# Fitting a nanobody to a transthyretin-family strand surface

The target is a transthyretin/hydroxyisourate hydrolase domain-containing protein from Pseudomonadota. The site consists mostly of β-strands, where greasy valines and isoleucines lie among acidic and basic side chains. A binder must cover the nonpolar surface while accommodating the charges and exposed backbone around it.

Target sequence: MKSISSHVLDGVRGSDAIGLRVSAYRLAATGEKSKIVEVQTDRSGRLTIEVDPCDDDSETRYEFVFHSREYFAEHALDGLKSPIHETVIRLDLSEVETCCHVPIIMSPHTYSTWWSSSDR

Starting nanobody: QVQLVESGGGLVQAGGSLRLSCAASGYTSGLKMMGWFRQAPGKEREGVAAMNLKFGLKLYADSVKGRFTISRDKGKNTVYLQMDSLKPEDTATYYCAATDSYDFWNRVKHWGQGTQVTVSS

This is the structural model for those sequences.
């Protein structure tokens, strides 16, 4: 099992992004894209998913879609006209031993993300 | 029509373990996720653990992470909840749940009857 986690920050209000909808997909080597889960960030702006890579190969990828425009609309920030509709992060878990933490700071006009091997 | 049957509930001392099981029968081919909710007296029902039935993907509530493990039998629509390091706060009726959606926490379609878990201090 490999743990994938995120902490989503609202870069407009300087707070945790609570209730943000995130969709996850598995991309097979064949090009098949399969939805595997949908969750919302918790009251601390966090999510965690455990993935079993036992049937994965070196070309298998995981894709996380953060529905950022939806989030900003729900918080009355939808007056900002940005072409950024959602943020998508595609991961290669073959490089991950046990944990992959992918935090994100987002606003209507920009986002920043990074990764680490531990959730801090 | 899908039927969910839970078993394995009971009374256990704090720090102990229990294993719940849930068997799904009927028209199960459309199910995407199965898992567990719980409800303590006077509280709202809350999600505990869930898994994708095709891919090895699992979700846990923060309050049970590291203590509970969801699993299944390959080729069967039976899921298990291994509950270790039980606390009095885990006392609740545990419900098996199933859905044809990937949003398990919000789109449950089928519920079991529930099984009681009581953790004494």
């Amino acid at each position: 099992m490999k743990s994938i986690s995120s902490h989503v920050l609202d870069g407009v209000r300087g707070s945790d992004a609570i209730g943000l909808r995130v969709s996850a997909y598995r991309l097979a080597a064949t090009g098949e894209k399969s939805k595997i889960v949908e969750v919302q960030t918790d009251r601390s702006g966090r999510l965690t998913i455990e993935v079993d890579p036992c049937d994965d190969d070196s070309e298998t990828r995981y894709e996380f879609v953060f529905h950022s425009r939806e989030y900003f609309a729900e918080h009355a920030l939808d007056g900002l006209k940005s072409p950024i509709h959602e943020t998508v992060i595609r991961l290669d878990l073959s490089e991950v031993e046990t944990c992959c933490h992918v935090p994100i700071i987002m606003s209507p006009h920009t986002y920043s993300t990074w990764w680490s091997s531990s959730d801090r | 029509q899908v039927q969910l049957v839970e078993s394995g509930g009971g009374l256990v001392q704090a720090g102990g373990s229990l294993r719940l099981s849930c068997a799904a029968s009927g028209y199960t081919s459309g199910l995407k996720m199965m898992g567990w909710f719980r409800q303590a007296p006077g509280k709202e029902r809350e999600g505990v653990a869930a898994m994708n039935l095709k891919f090895g993907l699992k979700l846990y509530a923060d309050s049970v992470k590291g203590r509970f493990t969801i699993s299944r039998d390959k080729g069967k629509n039976t899921v298990y909840l291994q509950m270790d390091s039980l606390k009095p706060e885990d006392t609740a009726t545990y419900y098996c749940a199933a859905t044809d959606s990937y949003d398990f926490w919000n789109r449950v379609k089928h519920w079991g009857q529930g099984t009681q878990v009581t953790v004494s201090s």

Nothing here is measured in a lab: structures and outcomes alike are computed predictions. Numbering is sequential along each chain, with no antibody scheme. All mutations are in the binder, and each trial is compared with the running best, initially the starting design.

## CDR3 and the end of CDR2

Problem 1. What does Phe104→Met/Trp105→Tyr do in CDR3?

Solution. The predicted effect is strongly negative, and the model finds no reliable placement for the binder. The original rings only graze target Glu38 and Val39, so their contacts do not explain the loss. They may support the loop's shape.

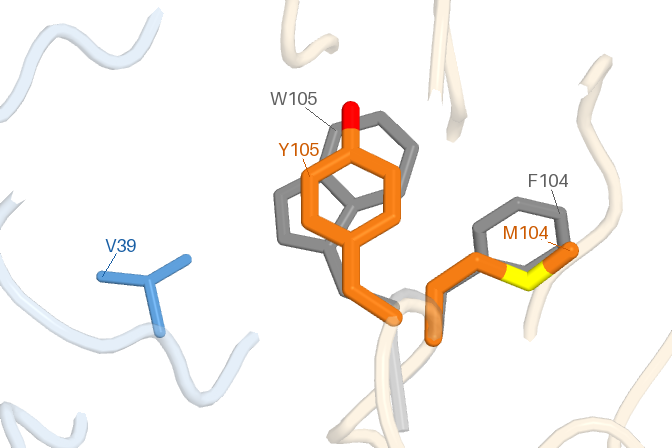
Phe104→Met/Trp105→Tyr near target Val39, with old side chains in gray, new ones in orange and target residues in blue. In every panel, a dashed line is a polar contact in that particular model; only those that persist from model to model count as bonds in the text.

Problem 2. How does Leu59→Ile/Asp103→Arg, in CDR2 and CDR3, fare?

Solution. It ranks far worse, with no dependable binding pose. Binder Leu59 normally rests on target Val37, Val39 and Ile49, while binder Asp103 sits near the like-charged target Glu38. Reversing that charge looks attractive on paper, but this trial cannot separate its effect from reshaping the leucine.

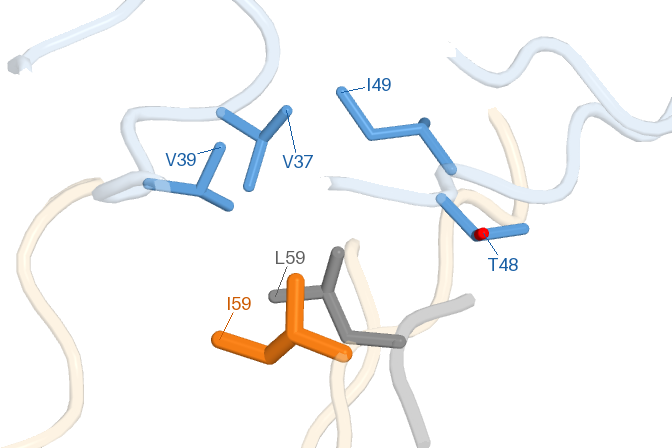
Leu59→Ile beside target Val37, Val39, Thr48 and Ile49.

## CDR2 along the strands

Problem 3. What follows from Lys54→Arg/Lys58→Arg in CDR2?

Solution. The pair is predicted to strengthen binding greatly and becomes the running best. Binder Lys54 has no stable partner, whereas Arg54 forms a salt bridge with target Glu32. Binder Arg58 keeps the lysine's packing on target Met1 and backbone hydrogen bond with target Glu50. Arginine's broad, charged tip may suit these acidic surroundings, though neither mutation is tested alone.

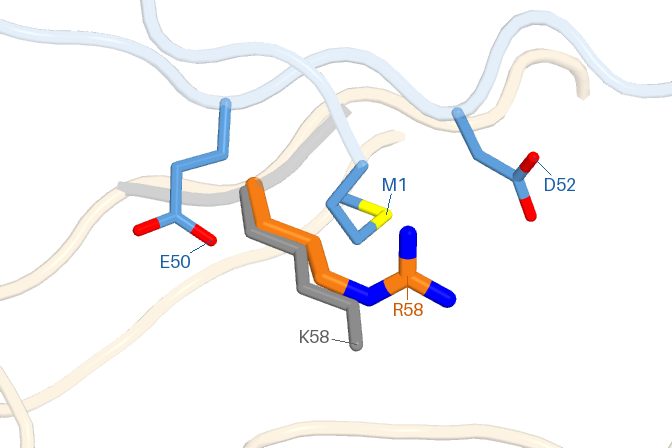
Lys58→Arg beside target Met1, Glu50 and Asp52.

Problem 4. What is the effect of Leu57→Ala/Asn106→Arg, in CDR2 and CDR3?

Solution. The predicted effect is positive, and both mutations join the running best. Binder Ala57 still touches target Ile36 but gives up Val37 and Ile49. Binder Arg106 packs against and hydrogen-bonds to target Gln40, which the asparagine only brushes.

Elsewhere, binder Asn52 gains packing on target Ile36, and binder Gly56 loses its backbone hydrogen bond with target Asp52. The longer polar reach, a resettled CDR2, or both could explain the gain.

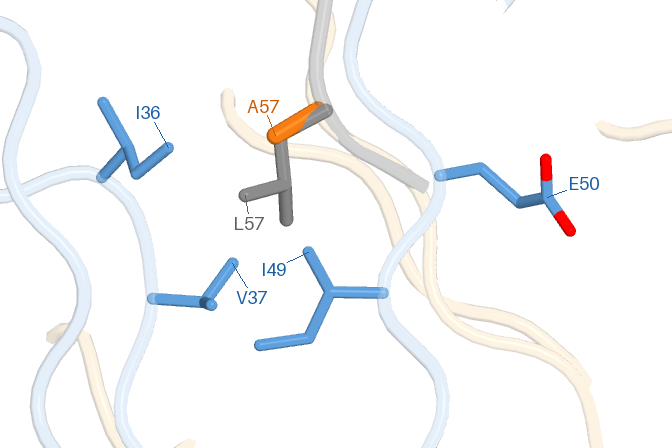
Leu57→Ala beside target Ile36, Val37, Ile49 and Glu50.

Problem 5. What happens with Ala57→Leu/Leu59→Ala in CDR2?

Solution. The swap ranks much worse. Binder Leu57 recovers its former contacts and the Gly56 backbone bond returns, while Asn52 loses its packing. Binder Ala59 leaves target Val37 and Val39 and only skims Thr48 and Ile49. Since earlier designs accommodate Leu57, the likelier cause is the loss of nonpolar cover at position 59.

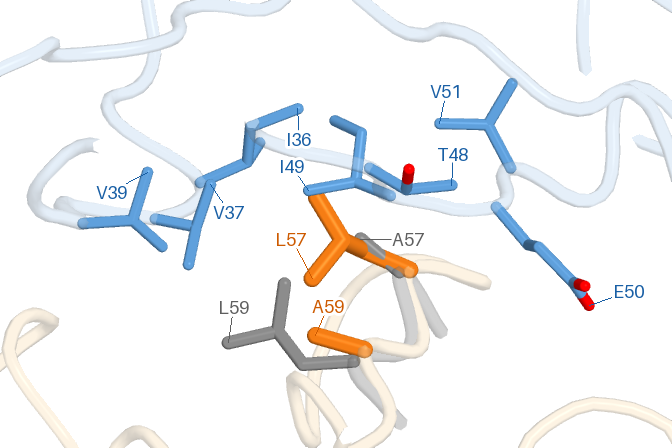
Ala57→Leu/Leu59→Ala beside target Ile36, Val37, Val39 and Ile49.

## CDR3 and the central nonpolar patch

Problem 6. How does Tyr102→Asp/Arg106→Lys in CDR3 compare?

Solution. It is predicted to be harmful. Binder Asp102 keeps the backbone hydrogen bond with target Glu38 and packing on Lys35 and Val37, but loses Ile36. Binder Lys106 preserves the contacts with target Gln40. This suggests that a small, charged group covers the greasy strand less well than a ring, although the lysine may contribute.

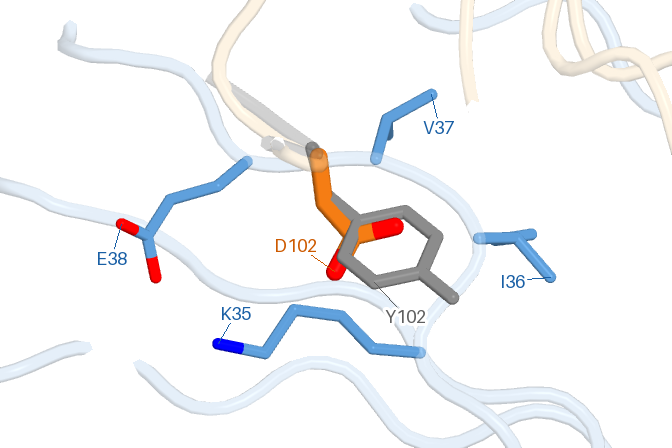
Tyr102→Asp beside target Lys35, Ile36, Val37 and Glu38.

Problem 7. What comes of Leu59→Trp/Asp103→Asn, in CDR2 and CDR3?

Solution. The pair is predicted to weaken binding sharply. Binder Asn103 replaces a like-charge encounter with a hydrogen bond to target Glu38, an apparently favorable exchange. Binder Trp59, however, retains only target Val39, losing Val37 and Ile49. The large, flat ring probably fits this patch poorly.

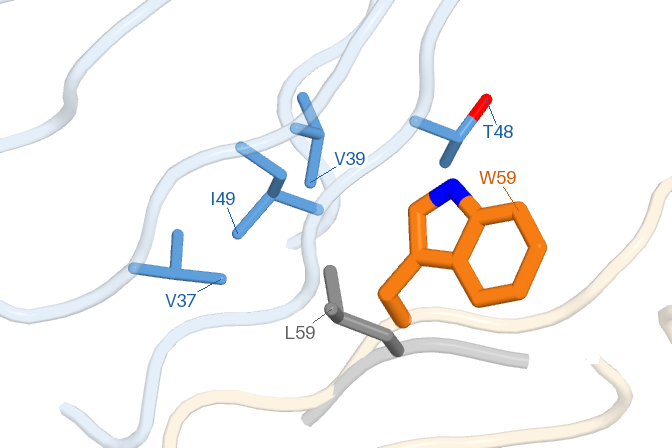
Leu59→Trp beside target Val37, Val39, Thr48 and Ile49.

Problem 8. Where does Leu59→Ile/Tyr102→Phe, in CDR2 and CDR3, rank?

Solution. It ranks about the same and is not carried forward. Both new side chains reproduce the old contacts, so the tyrosine hydroxyl seems dispensable and isoleucine seems an adequate cover for target Val37, Val39 and Ile49. That shifts suspicion in trial 2 toward Asp103→Arg, although the background differs.

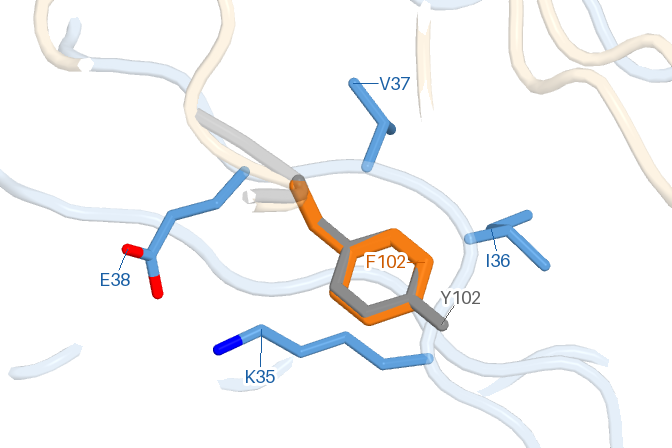
Tyr102→Phe beside target Lys35, Ile36, Val37 and Glu38.

Problem 9. What does Arg58→Leu/Asp103→Met do in CDR2 and CDR3?

Solution. The predicted effect is negative. In the running best, binder Arg58 also forms a salt bridge with target Asp52. Leucine loses this, keeps the other contacts and adds packing on target Glu50, while the binder's Gly56 backbone bond returns. Binder Met103 sheds the like-charge encounter and packs on target Arg21 and Glu38. Greasy groups may suit these charged neighbors poorly, but the responsible mutation is unclear.

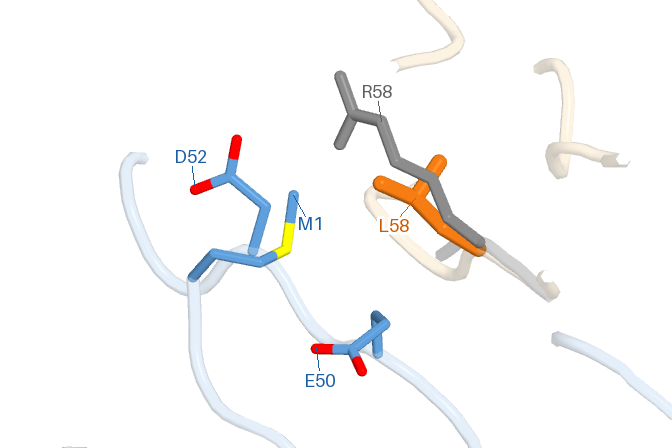
Arg58→Leu beside target Met1, Glu50 and Asp52.

## CDR2 and its neighboring loops

Problem 10. How does Met33→Leu/Phe55→Trp, in CDR1 and CDR2, perform?

Solution. It is predicted to be harmless but no better, so the running best stands. Binder Trp55 keeps the packing on target Arg26, Ser34 and Ile36 and adds a hydrogen bond to Ser34. Binder Leu33 only grazes target Ile36 and Val37, where methionine packs on Val37. Binder Arg106 also approaches the like-charged target Arg21, and binder Asp103 stops packing on target Glu38. Gains and losses may cancel.

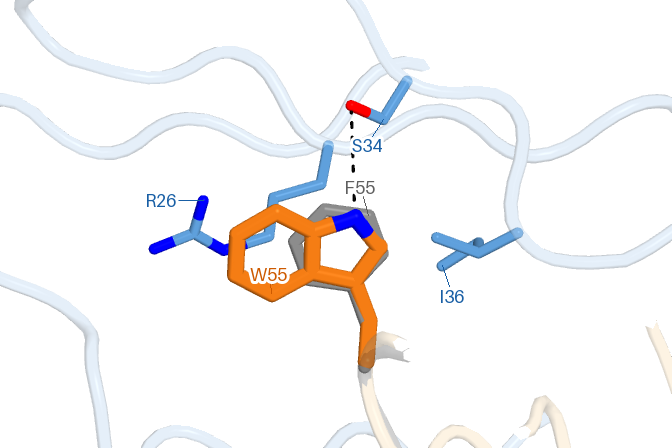
Phe55→Trp beside target Arg26, Ser34 and Ile36.

Problem 11. What results from Asn52→Met/Leu59→Gly in CDR2?

Solution. The design ranks far worse and has no credible docked position. Methionine cannot reproduce binder Asn52's side-chain hydrogen bonding at the backbone of target Ile36, and glycine offers nothing to cover the nonpolar patch. The latter echoes trial 5, but either mutation could matter.

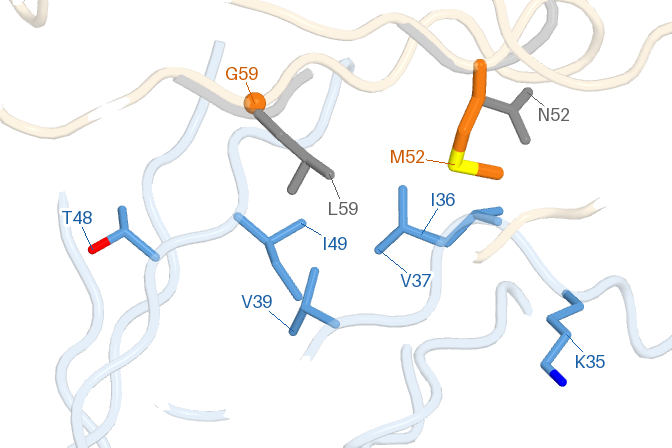
Asn52→Met/Leu59→Gly laid onto the earlier design's pose, near target Ile36, Val37, Val39 and Ile49.

Problem 12. What is the outcome of Phe55→Tyr/Arg58→Tyr in CDR2?

Solution. The predicted effect is neutral, and the pair is not kept. Binder Tyr55 retains its packing and adds a hydrogen bond to target Ser34. Binder Tyr58 trades the salt bridge with target Asp52 for packing on Glu50, keeping its other contacts.

The binder's Gly56 backbone bond returns, but Asn52 loses target Ile36 packing, Arg54 loses target Glu32, and Leu59 loses target Val37. Neither salt bridge therefore appears indispensable.

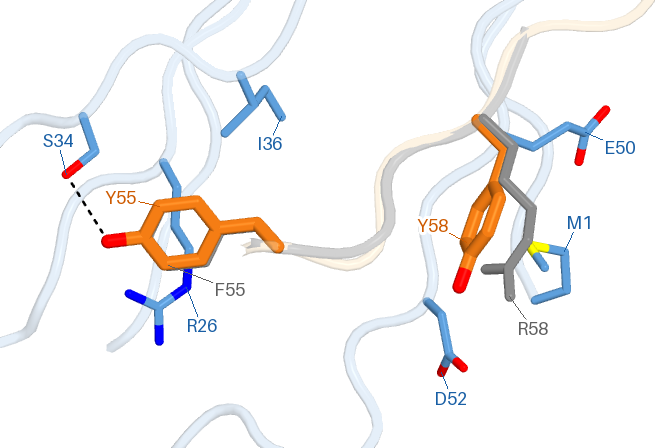
Phe55→Tyr/Arg58→Tyr beside target Met1, Arg26, Ser34, Ile36, Glu50 and Asp52.

Problem 13. How does Asn52→Asp/Phe104→Glu, in CDR2 and CDR3, fare?

Solution. It is predicted to be very harmful, leaving the binding pose unresolved. Aspartate lacks the amide donor with which binder Asn52 can engage the backbone of target Ile36. Binder Glu104 replaces a ring with an acid near target Glu38. The cause is uncertain, though trial 1 also pairs loss of Phe104 with a large drop.

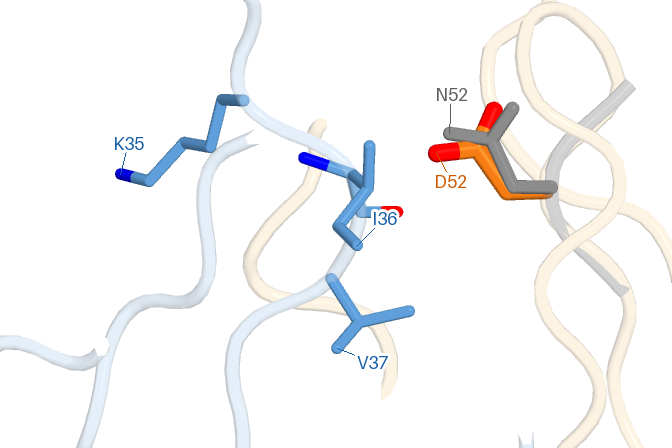
Asn52→Asp laid onto the earlier design's pose, near target Lys35, Ile36 and Val37.

Problem 14. What follows from Asn52→Phe/Arg54→Gly in CDR2?

Solution. The predicted effect is strongly negative, with no trustworthy pose. Binder Phe52 puts a bulky ring where a small amide meets target Ile36, and binder Gly54 cannot pair with target Glu32. Crowding or a looser loop could be responsible.

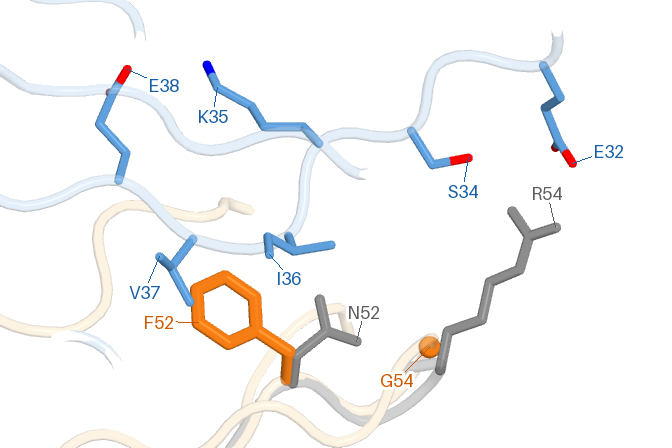
Asn52→Phe/Arg54→Gly laid onto the earlier design's pose, near target Glu32, Ser34, Ile36 and Val37.

Problem 15. What does Asn52→Glu/Arg54→Lys do in CDR2?

Solution. The ranking is essentially unchanged, and the running best stays. Binder Glu52 packs on target Ile36 without the backbone hydrogen bond, and binder Lys54 has no lasting contact with target Glu32. The contacts do not explain this tolerance. It cautions against blaming earlier drops solely on the lost Asn52 bond, or crediting trial 3 solely to Arg54.

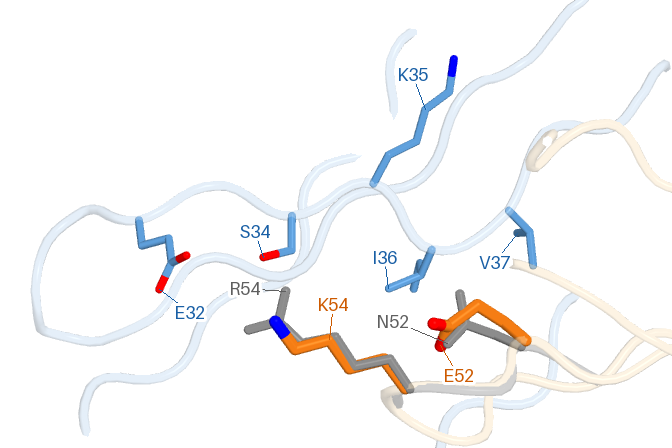
Asn52→Glu/Arg54→Lys beside target Glu32, Ser34, Lys35, Ile36 and Val37.

## The whole interface

The overall best comes from trial 4 and carries Lys54→Arg/Leu57→Ala/Lys58→Arg/Asn106→Arg. It ranks far better than the start, with a confidently predicted interface.

Final nanobody: QVQLVESGGGLVQAGGSLRLSCAASGYTSGLKMMGWFRQAPGKEREGVAAMNLRFGARLYADSVKGRFTISRDKGKNTVYLQMDSLKPEDTATYYCAATDSYDFWRRVKHWGQGTQVTVSS

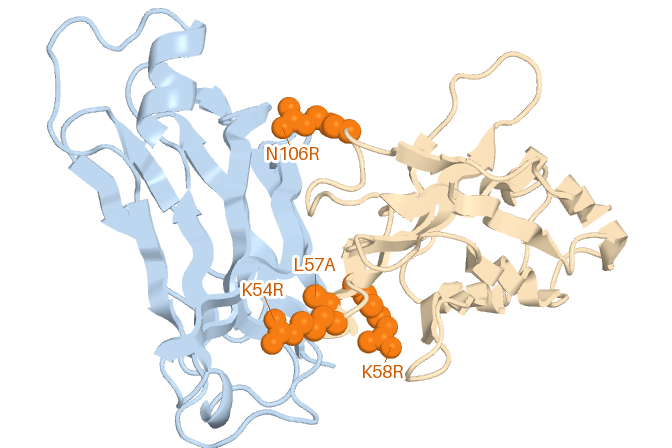
The final complex, with the target in pale blue, the binder in pale orange and side chains that differ from the start as orange spheres.

The predictions favor a well-fitted nonpolar center. Binder position 59 suits leucine or isoleucine over target Val37, Val39 and Ile49, while alanine suffices at 57. Aromatic rings suit binder position 102, along target Lys35 to Val37, and position 55, against target Arg26, Ser34 and Ile36. Backbone hydrogen bonds join binder positions 58 and 102 to target Glu50 and Glu38.

Around that center, the predictions favor long polar side chains. Binder arginines at 54, 58 and 106 meet target Glu32, Asp52 and Gln40, though none is shown to be essential. Binder position 52 accommodates asparagine or, alongside Lys54, glutamate.

On the evidence of these paired mutations, the predictions favor avoiding tiny or very bulky residues at binder position 59, aspartate at 102, and changes to Phe104 or Trp105. They also favor leaving binder Asp103 alone: despite its like-charged neighbor, every design that replaces it ranks worse.